# Mutating a minibinder against a bacterial short-chain dehydrogenase

Target, a bacterial short-chain dehydrogenase: MIKDTMSLDNILITGSSNGLGSHLALFYAKKGHHIILHGRNGGKLKEISESIKKSGFSADYYIADLEKEDEIYKLCDYVSKKNVKFLINNAGMICPNLPFKEFEYKLIDRMILVNLVAPIKITNKLISSLHQIININSMVGIEPKKNRTIYAATKWGLKGFSESLKKEETNIKILDVYPTNIKTWPERENAMEIDFVLNKIYEAMINGETELILDGRK

Starting design, a 65-residue minibinder: MSEELRDAVARSYKRIRRFAGGDEELTERIIDAFDELVERSDEYGDMTEADIDDLADFAVREISQ

Folding the sequences together gives this model.
Amino acid sequence: MIKDTMSLDNILITGSSNGLGSHLALFYAKKGHHIILHGRNGGKLKEISESIKKSGFSADYYIADLEKEDEIYKLCDYVSKKNVKFLINNAGMICPNLPFKEFEYKLIDRMILVNLVAPIKITNKLISSLHQIININSMVGIEPKKNRTIYAATKWGLKGFSESLKKEETNIKILDVYPTNIKTWPERENAMEIDFVLNKIYEAMINGETELILDGRK
Amino acid sequence: MSEELRDAVARSYKRIRRFAGGDEELTERIIDAFDELVERSDEYGDMTEADIDDLADFAVREISQ
């Protein structure tokens, strides 16, 4: 009873209209956090927000396409007014298995904007108020893969940004998560179960860990 | 293409249909994009199940804006 009335940190979760992001949103909402959902799909965001509210918890959402610099700016402006103390950088864009010589400049720009520029700018905008950051990276950010040059660059760049930020912001809990495939849809084979991933992320944050490697390829 | 990869393609079709929620036009557009991406990616070689999954994610993103 008394714990249920305590104020908890407001959380922004990028890319939370589906997949891991939506499950993180439900997970943290049930713990009593106010969730700010984010994504491109307004219908899905509304549906998830209403589901959270019907369960007796708290949520808002903001629609933004992180492939567009002006929408990143608008998202940053919006969330700066929301007392966000916990940021989950989960939004990401993956591309086809593509030889480097086949990349078009437009696709390069879009991937860098979504996977690297957006999380950096959002973090920068919120840095003065943040207590906790989770960056959802990828095993590709540790083990680069053929035909994934730009994707790897963005994930290695996010790792480099985060490792440097950890040295500056010693009072912010920063966790980088490096997962292999996650079972975000029921037919996916050889993928980690969602509840397992959610619990491992939560445990790592509680334990003050700064890096979590979730290798489900056994 | 190997049996393993064909099975991954079949699983991606189910995922795409679930995503589209019964919208047949959307389903067909995503599957057409996905099939073309699979064909092109197969020409480059060394494709895995995970690559098939990623192509499905990309096709969904490109078509369902």

All structures and binding outcomes described here were predicted by computer, not measured.

1. The first candidate, A50V, was a poorer predicted binder than the starting design. A50, in the binder's third helix, had only grazed the target's N181, and with valine there the complex could not be modelled reliably. A β-branched side chain may have been too bulky for this spot or less suited to the helix.

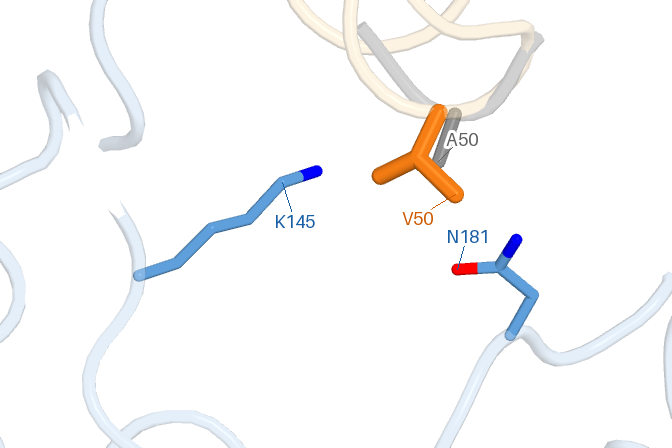
A50V near target K145 and N181, with the old side chain in gray, the new one in orange and target residues in blue. Each close-up shows one of several predicted models, with close polar atoms joined by dashes; the text counts only contacts that most of the models share.

2. A50I + D51W ranked lower than the starting design and gave no dependable placement on the target. Isoleucine again put a branched group where alanine had been, while tryptophan removed the carboxylate of D51, which had lain against target N97 and formed a salt bridge with target R148. Either mutation could have been responsible.

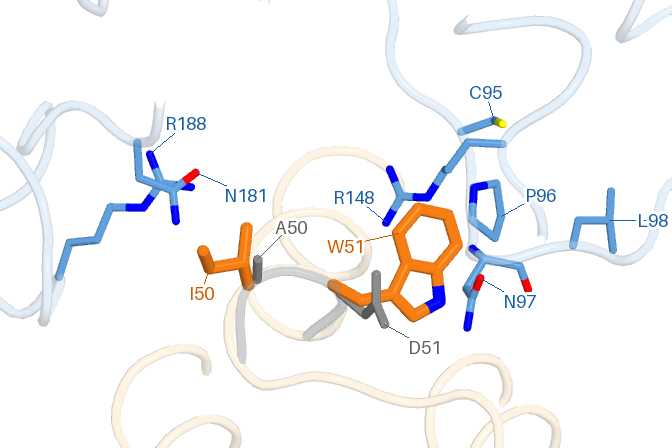
A50I + D51W beside target P96, N97, R148 and N181.

3. F58I was predicted to be deleterious. In the starting design, this helix 3 phenylalanine rested on a nonpolar patch formed by the target's C95, P96 and L107. The isoleucine candidate had no well-defined binding mode, suggesting that a smaller hydrophobic group could not replace the broad ring.

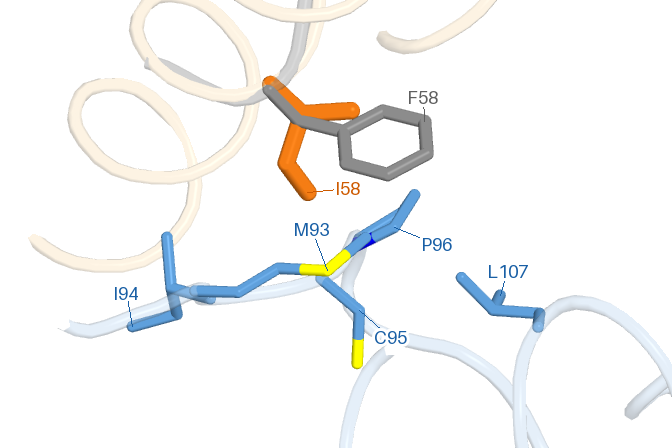
F58I with target M93, C95, P96 and L107.

4. F58L also ranked below the starting design, and its position on the target was uncertain. Leucine suits a helix better than isoleucine does, so β-branching alone was an unlikely explanation for the previous result. The patch appeared to need the reach or flat face of phenylalanine.

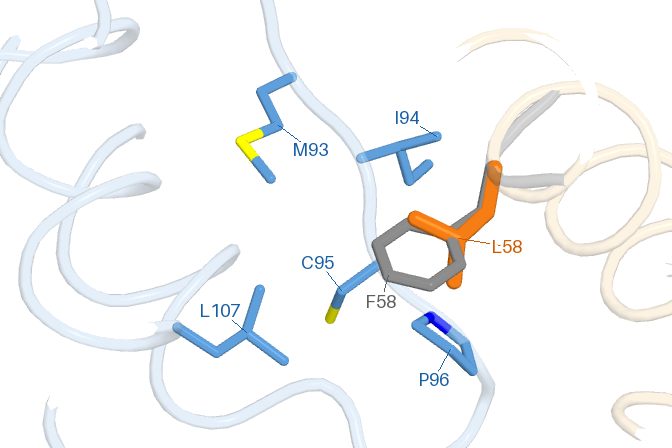
F58L with target M93, C95, P96 and L107.

5. Reversing a charge in helix 3 with E62R gave a poorer predicted binder, with no reliable model of the complex. E62 had formed a salt bridge with target R110, although it also lay near the like-charged target E67. The attraction apparently mattered more than the repulsion, and arginine would have confronted R110 with another positive charge.

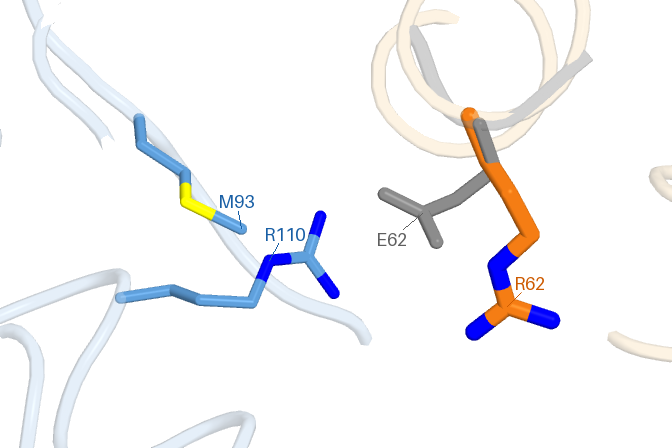
E62R near target M93 and R110.

6. R18S, in helix 1, was predicted to be deleterious. The arginine had lain along target P186 and paired its charge with target E187. Serine is short and neutral, so it probably could do neither, and the candidate did not settle convincingly on the target.

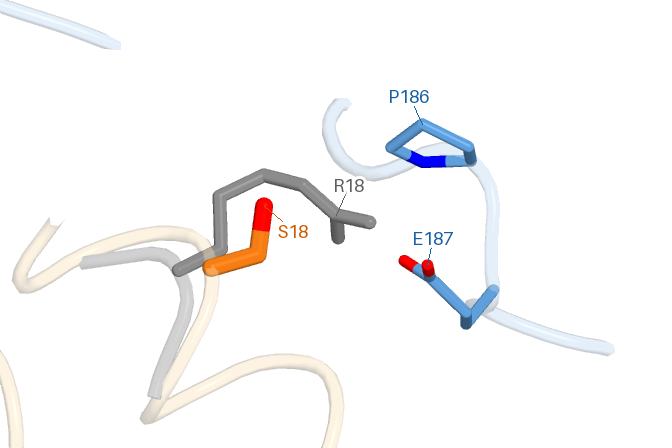
R18S opposite target P186 and E187.

7. The R11I candidate ranked lower than the starting design. R11, also in helix 1, had contacted the target's E187 and E189 and hydrogen-bonded to the backbone of E187. An isoleucine side chain offers no donor and no charge to complement this acidic loop, which may explain why no trustworthy arrangement emerged.

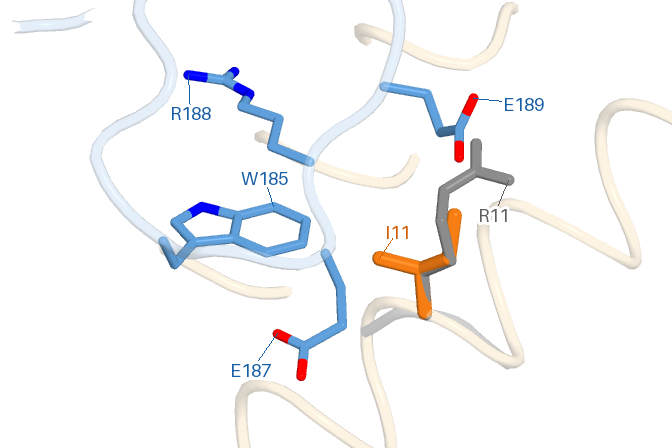
R11I beside the target segment from W185 to E189.

8. R15Y + Q65E was a much better predicted binder and became the best design so far. In helix 1, Y15 kept the arginine's contact with target W185 and also reached E187. At the binder's C-terminus, Q65 had simply rested against target R40, whereas E65 hydrogen-bonded to target N18 and made a backbone hydrogen bond with R40. Elsewhere, binder Y44 gained contact with target L98, and binder D57 a hydrogen bond to W185. An aromatic ring beside tryptophan and an acid near arginine were both chemically plausible gains, but their contributions could not be separated. Both were carried forward.

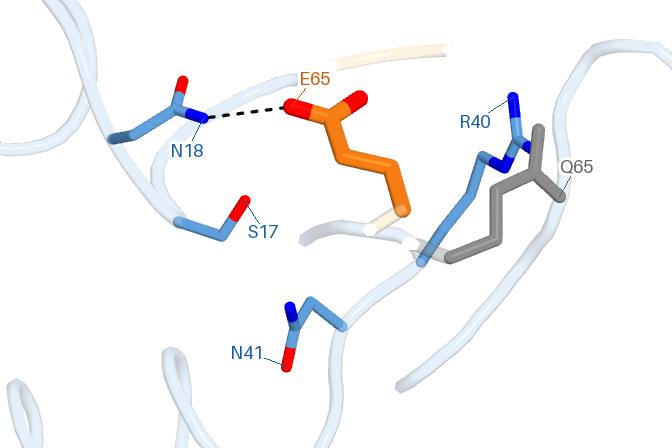
Q65E among target S17, N18, R40 and N41.

9. F19N + E62P ranked far below the best design so far, and the binder could no longer be placed with confidence. F19, in helix 1, had leaned on target K44, and asparagine offered much less nonpolar surface. Proline removed the salt bridge from E62 to target R110 and probably disturbed helix 3, since it lacks a backbone NH. Neither mutation could be blamed individually.

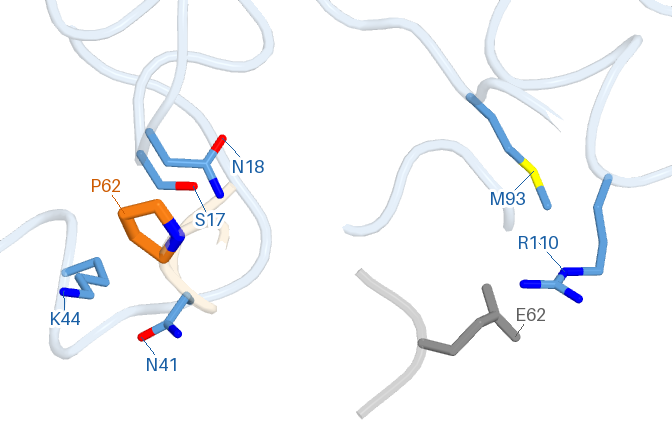
E62P, with target N18, N41, K44, M93 and R110 drawn.

10. S64D was predicted to be neutral and was not retained. Near the end of helix 3, serine had scarcely reached target N41, whereas aspartate hydrogen-bonded to it. However, binder E65 lost its hydrogen bond to target N18, and binder F58 its contact with target C95, while binder E62 moved away from the like-charged target E67. The gains and losses seemed to cancel.

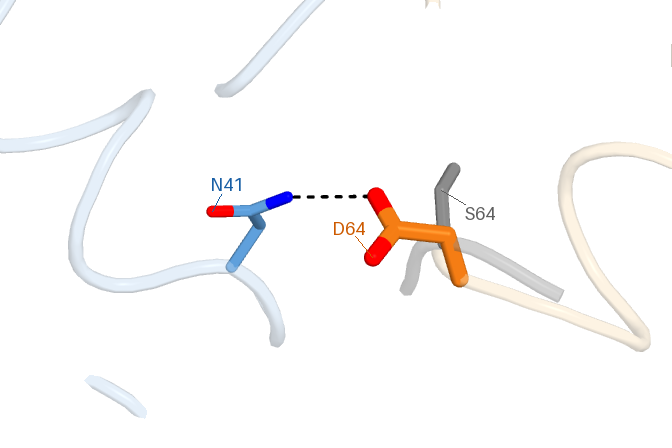
S64D next to target N41.

11. With E65R, the candidate was a much poorer predicted binder than the best design so far. The glutamate's hydrogen bonds to target N18 and R40 gave way to an uncertain binding mode. A positive side chain close to R40 was probably repelled, although this comparison did not show whether glutamate was any better than the original glutamine.

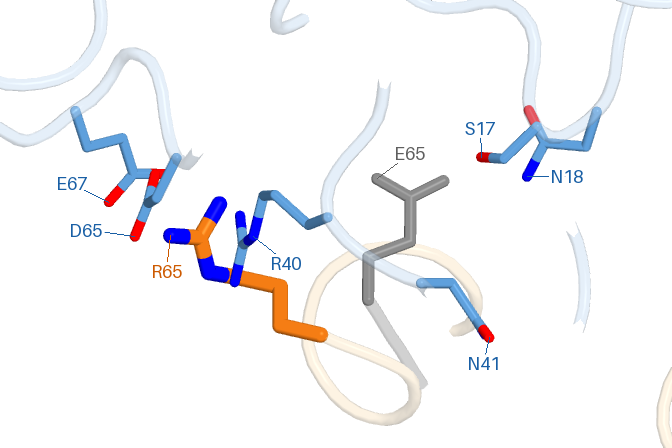
E65R near target N18, R40, N41 and E67.

12. R61Y was predicted to be strongly beneficial and was added to the best design so far. In helix 3, R61 had touched target M93 and formed a salt bridge with target E67, but at the price of lying near the target's R40 and R110. Tyrosine hydrogen-bonded to E67, lay against M93 and R40, and made a backbone hydrogen bond with R40. It thus appeared to keep the useful partners while relieving the repulsion. Binder F58 also exchanged target C95 for M93, and binder F19 came into contact with target N18.

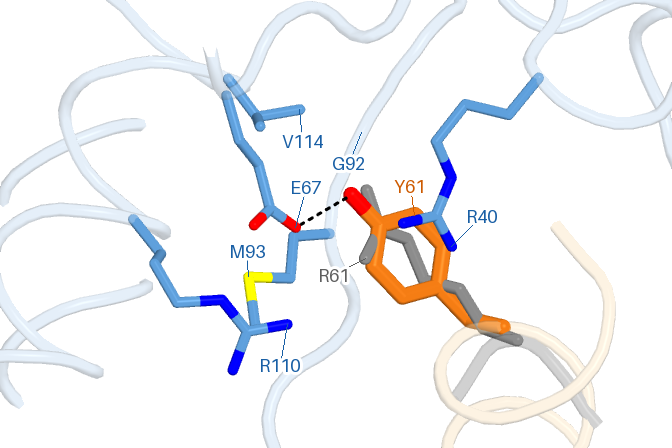
R61Y surrounded by target R40, E67, M93 and R110.

13. E25A ranked about level with the best design so far and was not kept. Neither glutamate nor alanine at this helix 2 position made a persistent contact with the target, so there was presumably little to gain or lose.

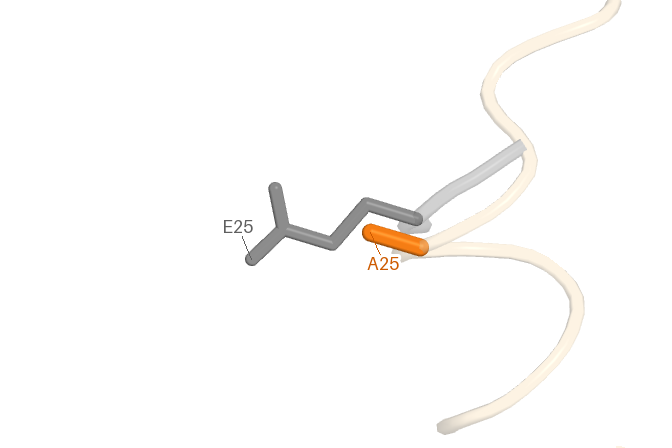
E25A, with no target residue close enough to be drawn.

14. R18M ranked much lower than the best design so far. Arginine had met target P186 and formed a salt bridge with target E187, but methionine made no lasting contact at all. Together with R18S, this suggested that a long, flexible side chain was not enough and that the positive charge mattered.

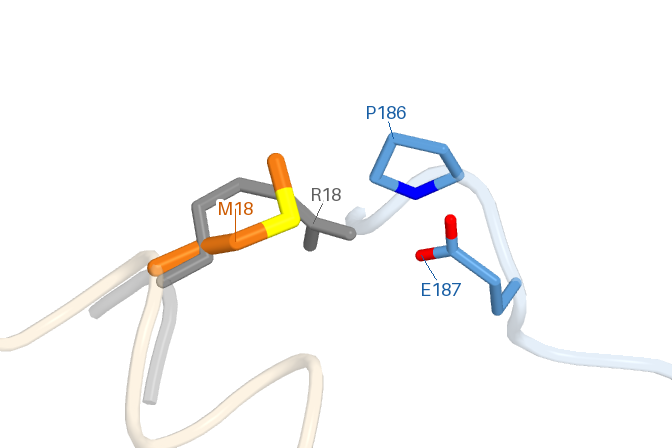
R18M opposite target P186 and E187.

15. D53Y gave a better predicted binder, which became the best design so far. In helix 3, aspartate had contacted target W185 and R188, forming a salt bridge with the latter. Tyrosine gave up that charge pair but covered W185, R188 and E189, made a backbone hydrogen bond with R188, and hydrogen-bonded to the backbone of E189. The binder's S41 and G45 gained backbone hydrogen bonds with target N97, and its E49 a hydrogen bond to target N190. The wider coverage apparently outweighed several losses: binder R11's hydrogen bond to target E187, binder D54's salt bridge with target R148, and binder F58's contact with target P96.

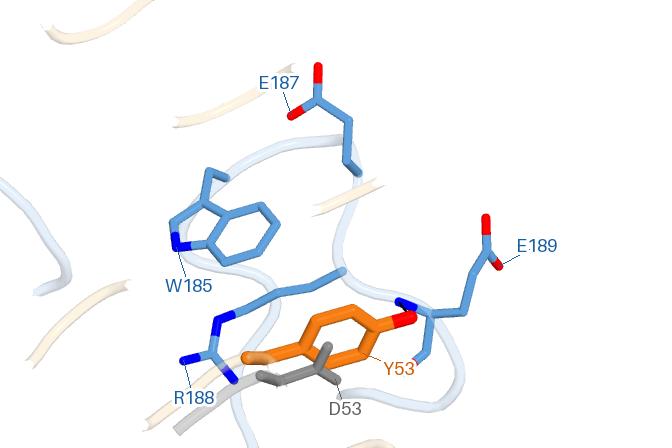
D53Y against target W185, E187, R188 and E189.

16. D51S + E65R was predicted to be deleterious relative to the best design so far. S51 made no consistent contact, whereas D51 had touched target P96 and N97 and paired with target R148, a charge pair that binder D54 now took over. E65 had rested against target R40 and N41. R65 still touched R40 and found a salt bridge with target E67, but it sat near the positive charges of R40 and R110. Backbone hydrogen bonds from the binder's S41, Y53 and S64 were also lost. Repulsion at position 65 was consistent with candidate 11, but the effect of D51S was not isolated.

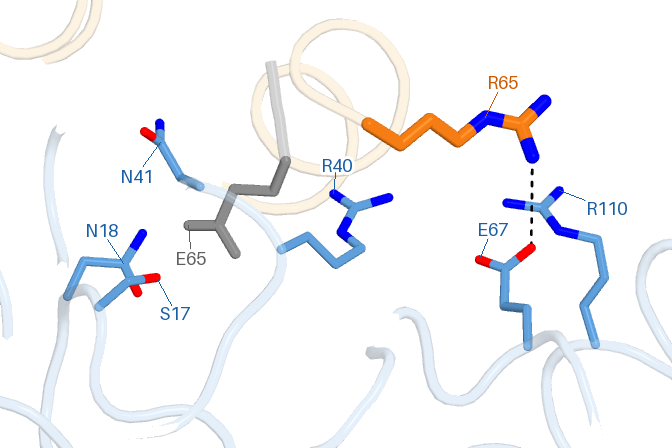
E65R among target R40, N41, E67 and R110.

The best design overall was candidate 15, carrying R15Y + D53Y + R61Y + Q65E. It was a much better predicted binder than the starting design, and its interface was modelled with confidence.

Final design: MSEELRDAVARSYKYIRRFAGGDEELTERIIDAFDELVERSDEYGDMTEADIYDLADFAVYEISE

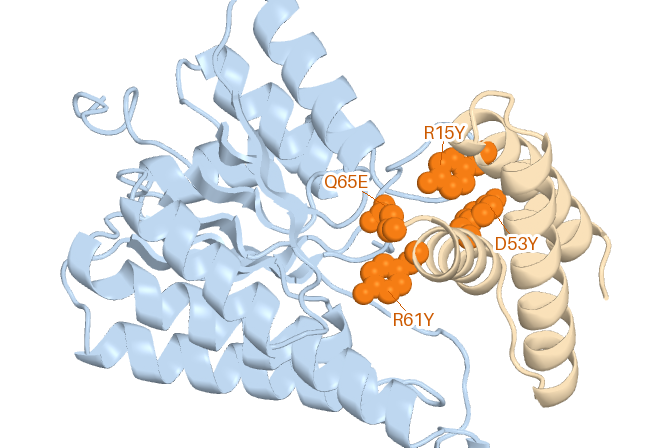
The whole final complex, with the target in pale blue, the binder in pale orange and side chains that differ from the start as orange spheres.

For this target, the predictions favored an interface carried mainly by helices 1 and 3, with aromatic side chains at binder positions 53, 58 and 61. Phenylalanine at 58 suited the nonpolar surface around target M93 and C95. Tyrosine, which combines a ring with a hydrogen-bonding group, suited position 53 against the target's W185–E189 loop and position 61 between the target's R40, E67 and M93. Y15, beside target W185, was favored only as a pair with E65.

The predictions also favored matching the target's local charge: arginines at binder positions 11 and 18 facing target E187 and E189, and glutamate at 62 facing target R110. Acids at binder positions 51 and 65, near target R148 and R40, fitted the same pattern on less direct evidence. Alanine was preferred at position 50, while the mutations tried at 25 and 64 made little difference. The changes to avoid were positive side chains at 61, 62 or 65, loss of the arginine at 11 or 18, aliphatic replacements for F58, β-branching at 50 and, probably, proline within helix 3.